Side-chain recognition between a minibinder and PrtN

The target is the pyocin activator protein PrtN from Pseudomonadaceae.

Target sequence: MNEQSPIQRLTDELEHDLTGRYGVMLGSNALWRELGFRSPAAFRVALSRGMIDVPFFTLPNRRGRFALAKDIAGWIACQRHAVQSSEPDGSRNQPMPSNDS

Starting binder sequence: SNGGPFTDRDRREMIRVIRRIIRESERDLREREEPPVRRVTRDNIRLLRRILRKFERGEIRLTRDELDRLIKLANDYGFDDSVADILQYLRGQQ

Co-folded model of the target and the binder:
């Protein structure tokens, strides 16, 4: 049987959550918030730098930029995977009671 | 509306929305952001204050750049459909 990759499983989970909250597409304000930006200016700077590999599109009778929940979910999953793959491998998890400063 | 395509009600609504976006943008400036983000935010505030003064004086004529950027900002900060209708009307007047 086909075993779903960890990235695809995470993508499916994220897509399910996003779709439940927004439907199949996300618009301008939800878009940058769910991509993790603190402000629209931060989003637009990242966009101009090519840091967001999500297909954005417009619709004939709607204003603003849209993206599919599926595409956002896939991008987020890939970002988390890339971080995990580039981290030094080790048992240096920090389950200890340490606080970020 | 009965008073014409752009009413005093529409003007008050735009003023309220622009003031809200300015307030939110000023809060964003207080966050730790990298210089390019802060520069964009400051430029947006400068633009919005210029447009706000126009609406407060009763002017409805915006440059094409002002209107395009106002529409983008309103979308980014999440305006409702009534504001979208007003902006679409203003775009048709330019």
């Amino acid at each position: 049987m086909n075993e779903q990759s960890p990235i695809q499983r995470l993508t499916d989970e994220l897509e399910h959550d996003l779709t439940g909250r927004y439907g199949v597409m996300l618009g301008s304000n939800a878009l940058w918030r769910e991509l993790g930006f603190r402000s629209p200016a931060a989003f637009r700077v990242a966009l101009s730098r090519g840091m967001i590999d999500v297909p954005f599109f417009t619709l004939p009778n709607r204003r603003g930029r849209f993206a599919l929940a599926k595409d956002i979910a896939g991008w987020i999953a890939c970002q988390r995977h890339a971080v995990q793959s580039s981290e030094p491998d080790g048992s240096r998890n920090q389950p200890m009671p340490s606080n970020d400063s | 509306s009965n008073g014409g395509p752009f009413t005093d009600r529409d003007r008050r609504e735009m003023i309220r929305v622009i003031r809200r976006i300015i307030r939110e943008s000023e809060r964003d400036l207080r966050e730790r952001e990298e210089p390019p983000v802060r520069r964009v935010t400051r430029d947006n505030i400068r633009l919005l204050r210029r447009i706000l003064r126009k609406f407060e004086r009763g002017e409805i004529r915006l440059t094409r750049d002002e209107l395009d950027r106002l529409i983008k900002l309103a979308n980014d900060y999440g305006f409702d459909d009534s504001v979208a209708d007003i902006l679409q009307y203003l775009r048709g007047q330019q």

All structures and outcomes described here are computed predictions, not measurements, and real binding may differ.

The I71E variant is predicted to bind more strongly than the starting design. In the binder's third helix, I71 rests against the target's R63. Glutamate keeps that packing and adds a salt bridge, which likely suits the positively charged arginine better than hydrocarbon alone. The binder's N75 also gains a backbone hydrogen bond with target S28. This variant becomes the running best.

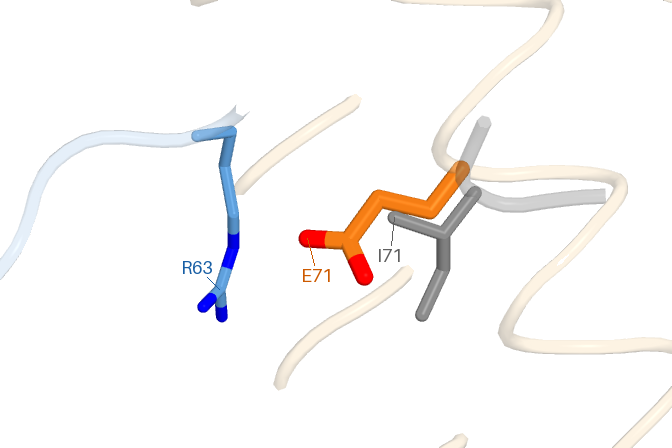
I71E beside target R63, with the old side chain in gray, the new one in orange and the target in blue. Here and below, any dashes link polar atoms that lie close in one sampled model; the text follows the consensus of the predictions, so the two can differ.

For P36W, the predicted effect on binding is strongly unfavorable. P36, in the binder's second helix, lies against target V45, whereas the tryptophan variant has no reliable placement on the target. The large indole may not fit where the compact proline ring sits. Proline stays.

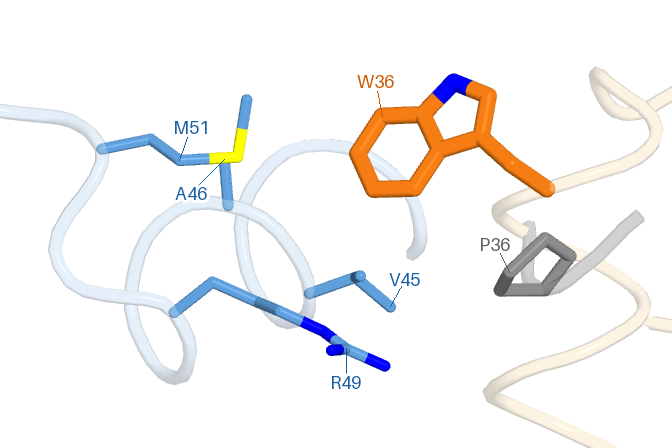
P36W with target V45, A46, R49 and M51.

If Y77L were made, predicted binding would be severely compromised. The tyrosine, in the binder's third helix, packs against target P40, and with leucine no convincing complex emerges. Aromatic rings often stack well on proline, and a short, branched side chain may cover it poorly. Tyrosine is retained.

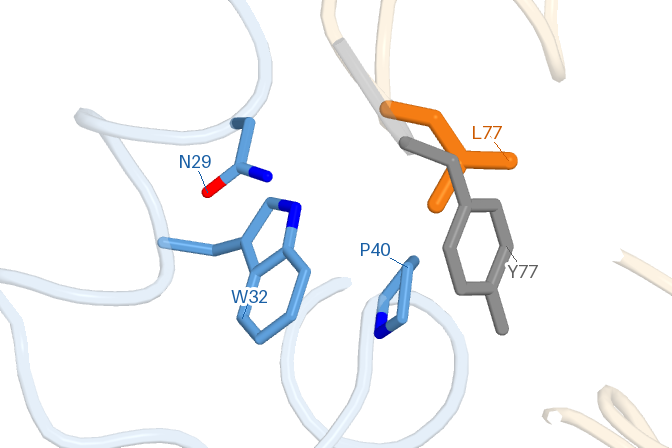
Y77L laid onto the earlier design's pose, with target N29, W32 and P40.

The variant combining E34D and D76V is predicted to bind less strongly, and is set aside. Binder loop residue 34 trades its salt bridge with target R49 for one with R38. In the third helix, D76 has a backbone hydrogen bond with target W32, packing against P40 and a salt bridge with R44; valine instead touches R44, L47 and S48. The binder sits differently on the target, and the two mutations' effects cannot be separated.

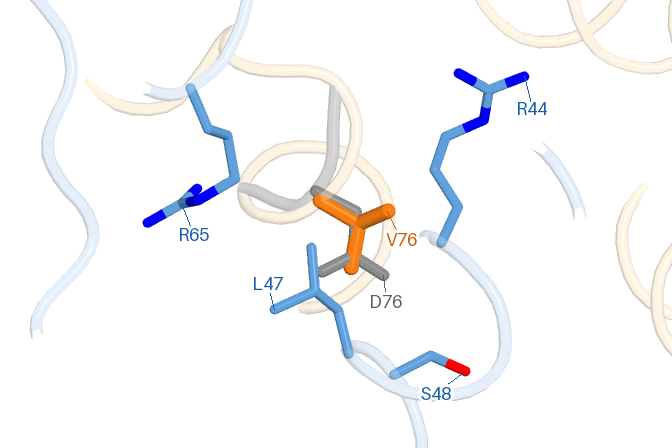
D76V with target R44, L47, S48 and R65, the old binder laid onto the new pose.

D76P is predicted to be highly unfavorable for binding. No dependable binding mode remains, and the mutation is dropped. Proline has no charge to offer target R44, and it may also distort the helix where the binder meets W32 and P40.

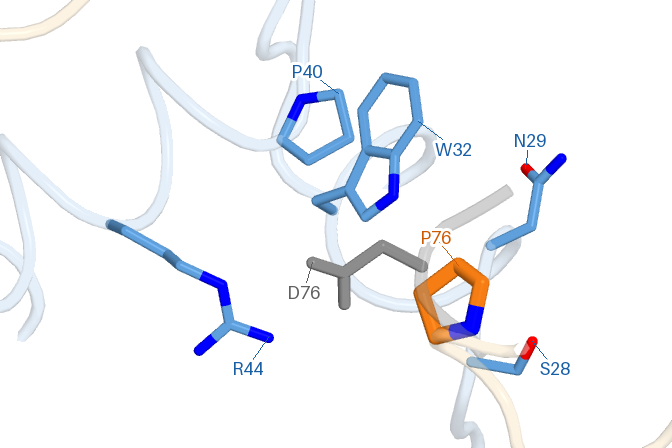
D76P laid onto the earlier design's pose, with target S28, N29, W32, P40 and R44.

If N75E and D76I were made together, binding would be expected to suffer greatly. These binder neighbors hold the backbone hydrogen bonds with target S28 and W32, and with both replaced the binder cannot be placed with confidence. Losing the salt bridge to target R44 may contribute, though this pair alone cannot assign blame. Neither is kept.

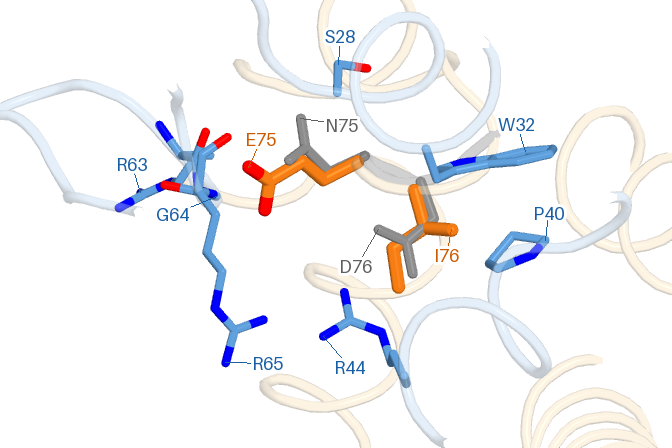
N75E and D76I laid onto the earlier design's pose, with target residues including S28, W32, R44 and R63.

The D28L variant is predicted to bind about as strongly as the running best. D28, in the binder's first helix, contacts target S39, and leucine reaches R38 as well. The wider contact brings no evident benefit, so aspartate remains.

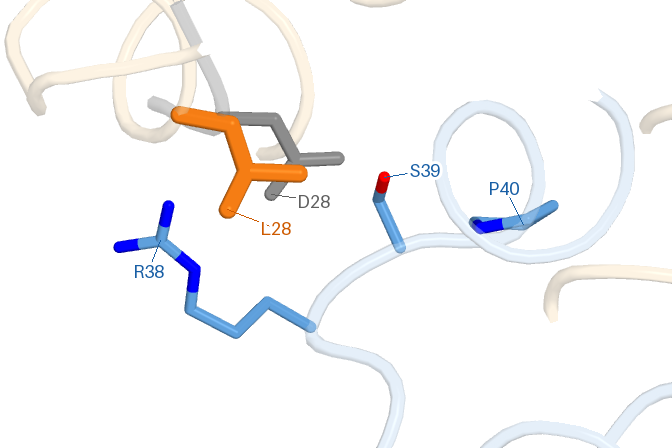
D28L with target R38, S39 and P40.

For N75E alone, the prediction is neutral, and it is not adopted. Glutamate preserves the backbone hydrogen bond with target S28 and leans on R63, while the binder's D80 gains a hydrogen bond to S28. This tolerance points to D76I as the damaging half of the earlier pair.

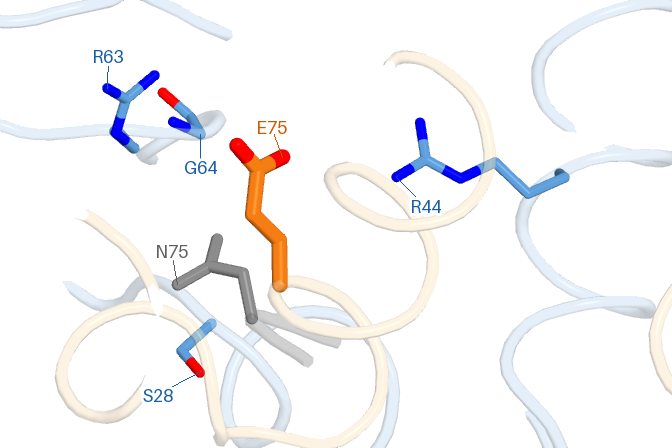
N75E with target S28, R44, R63 and G64.

If K72D were made, predicted binding would be greatly improved. In the running best, this third-helix lysine only grazes target R44, a residue of like charge. Aspartate instead forms a salt bridge with target R63. The charge reversal plausibly removes a repulsion and adds an attraction in one step. K72D joins I71E in the running best.

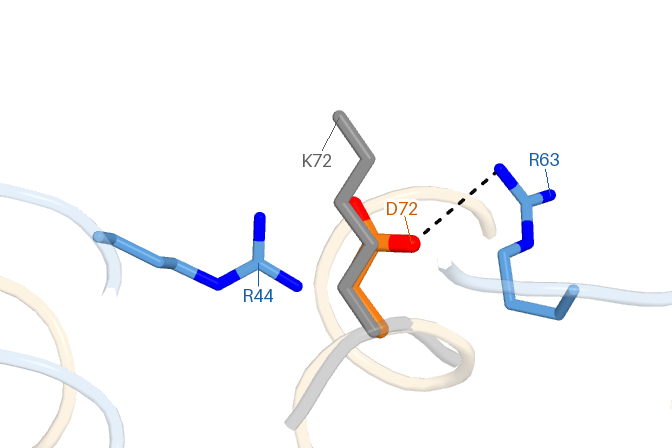
K72D with target R44 and R63.

The D76I variant is expected to bind far less strongly, and is discarded. Even with K72D present, it finds no well-defined position on the target. A branched hydrocarbon apparently cannot stand in for an aspartate that engages target W32 and P40 while pairing with the charge of R44.

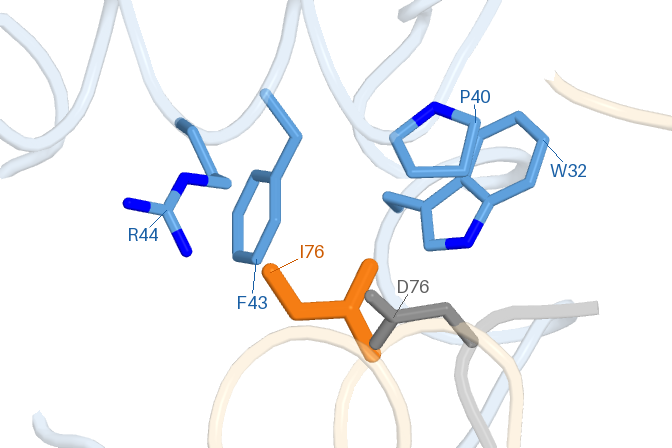
D76I with target W32, P40, F43 and R44.

The computed effect of G78M on binding is unfavorable. This binder loop glycine lies at the edge of contact with target S28 and N29. With methionine there is a backbone hydrogen bond to S28, and the binder's N75 shifts its packing from target R63 to S28. The contacts do not clearly explain the loss, though the loop may need glycine's flexibility. Glycine stays.

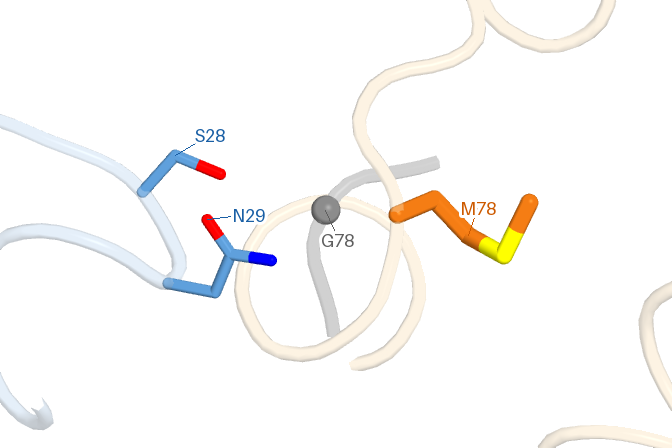
G78M with target S28 and N29.

With V40L, binding would be expected to improve. Both side chains, projecting from the binder's second helix, meet target A41. No new partner accounts for the gain, but the longer leucine may fill the space beside the small alanine more snugly. V40L is carried forward.

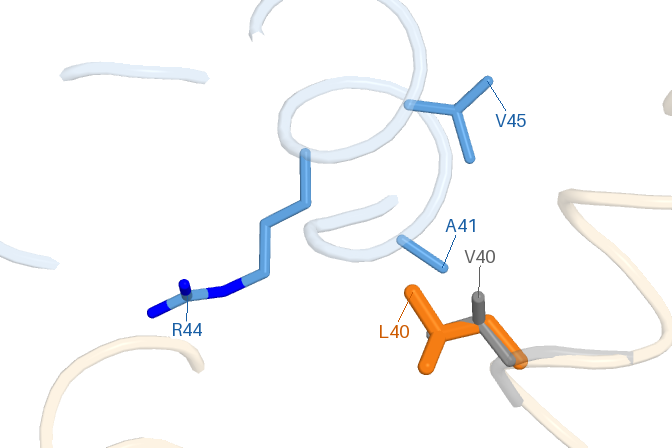
V40L with target A41, R44 and V45.

The variant carrying R32E and D80W is predicted to bind more strongly. Binder loop residue 32 is peripheral either way, brushing target R38 as arginine and S39 and A42 as glutamate. In the fourth helix, residue 80 exchanges a hydrogen bond with target S28 for packing against R63. An indole is a good partner for arginine, and less positive charge may suit this basic surface, but neither mutation can be credited alone. Both enter the running best.

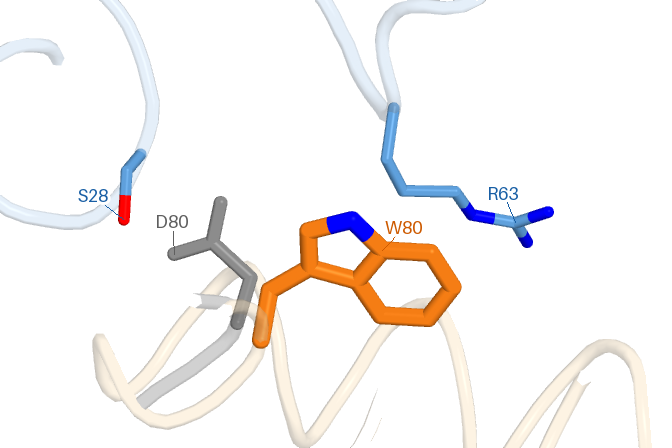
D80W with target S28 and R63.

E34Q is expected to be neutral for binding. The binder's loop loses its salt bridge to target R49, and glutamine finds no lasting partner. That bridge seems to contribute little, as is common for ion pairs open to water. The running best keeps E34.

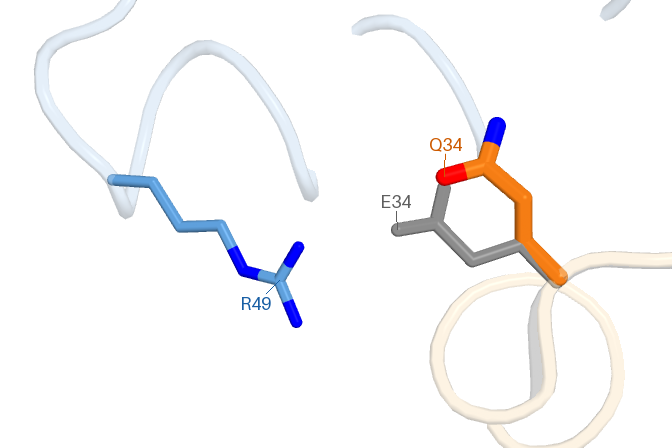
E34Q with target R49.

If D76N and Y77R were introduced together, predicted binding would be compromised. Asparagine retains the backbone hydrogen bond with target W32 and the contact with P40, but loses the salt bridge to R44. The new arginine still lies against P40, and the binder's L40 gains contact with R44. The missing bridge, the missing aromatic ring or the added positive charge could each be responsible. Neither mutation is adopted.

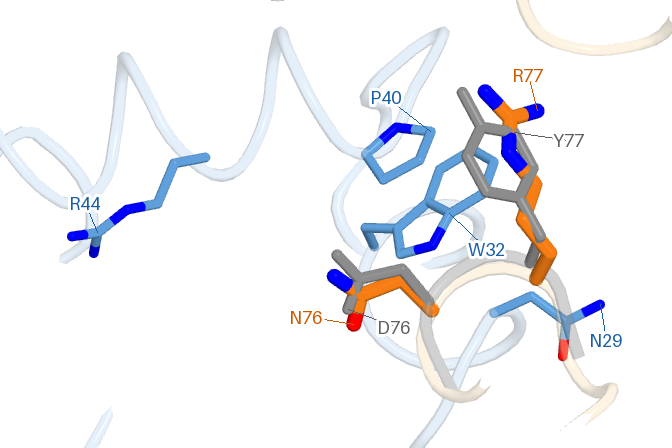
D76N and Y77R with target N29, W32, P40 and R44.

The variant with D28Y and G78I is expected to bind less strongly, and is left behind. Tyrosine extends binder residue 28 from target S39 to P40 as well, and isoleucine settles against target N29, which glycine hardly reaches. The added contacts do not explain the decline. It echoes G78M, although D28Y may share the responsibility.

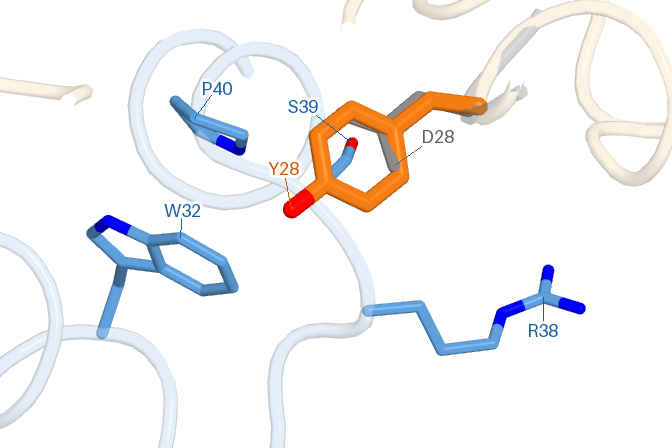
D28Y with target W32, R38, S39 and P40.

For E31K, the predicted effect is neutral. E31, in the binder's first helix, forms a salt bridge with target R38, whereas lysine scarcely meets it. The bridge is presumably worth little, and a flexible lysine may turn away from the like charge. The running best is unchanged.

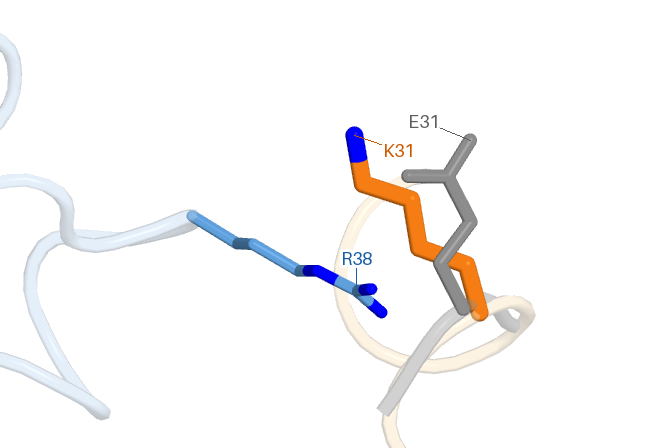
E31K with target R38.

If E31H were made, binding would be expected to stay about the same. Histidine also gives up the salt bridge and makes only glancing contact with target R38, again suggesting that this pairing is dispensable. E31 stays.

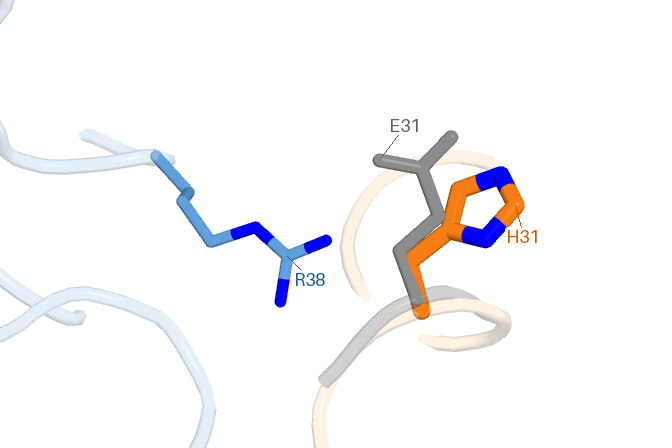
E31H with target R38.

The best design overall carries R32E, V40L, I71E, K72D and D80W. It is predicted to bind far better than the starting design, with a confidently modelled interface.

Final binder sequence: SNGGPFTDRDRREMIRVIRRIIRESERDLREEEEPPVRRLTRDNIRLLRRILRKFERGEIRLTRDELDRLEDLANDYGFWDSVADILQYLRGQQ

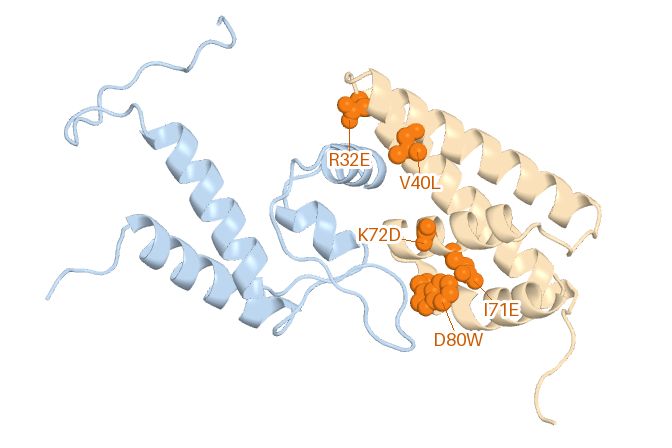
The whole final complex, with the target in pale blue, the binder in pale orange and the side chains that differ from the start as orange spheres.

The predictions favor a binder whose third helix presents acidic side chains to the target's R63 and R44. Binder E71 and D72 both pair with R63, while N75 and W80 pack against it and D68 adds a backbone hydrogen bond. Binder position 76 calls for aspartate, which engages target W32, P40 and R44 together; every variant replacing it is predicted to bind less well.

Along the target helix bearing P40, A41 and V45, the predictions favor close nonpolar fit: the binder's Y77 on P40, L40 on A41, and V37 across A41, A42 and V45. The salt bridges from binder positions 31 and 34 appear optional, and position 28 accepts leucine. The changes to avoid in the binder are tryptophan in place of P36, leucine in place of Y77, a return to lysine at 72, hydrophobic residues or proline at 76, and bulky replacements for G78, even when they add contacts.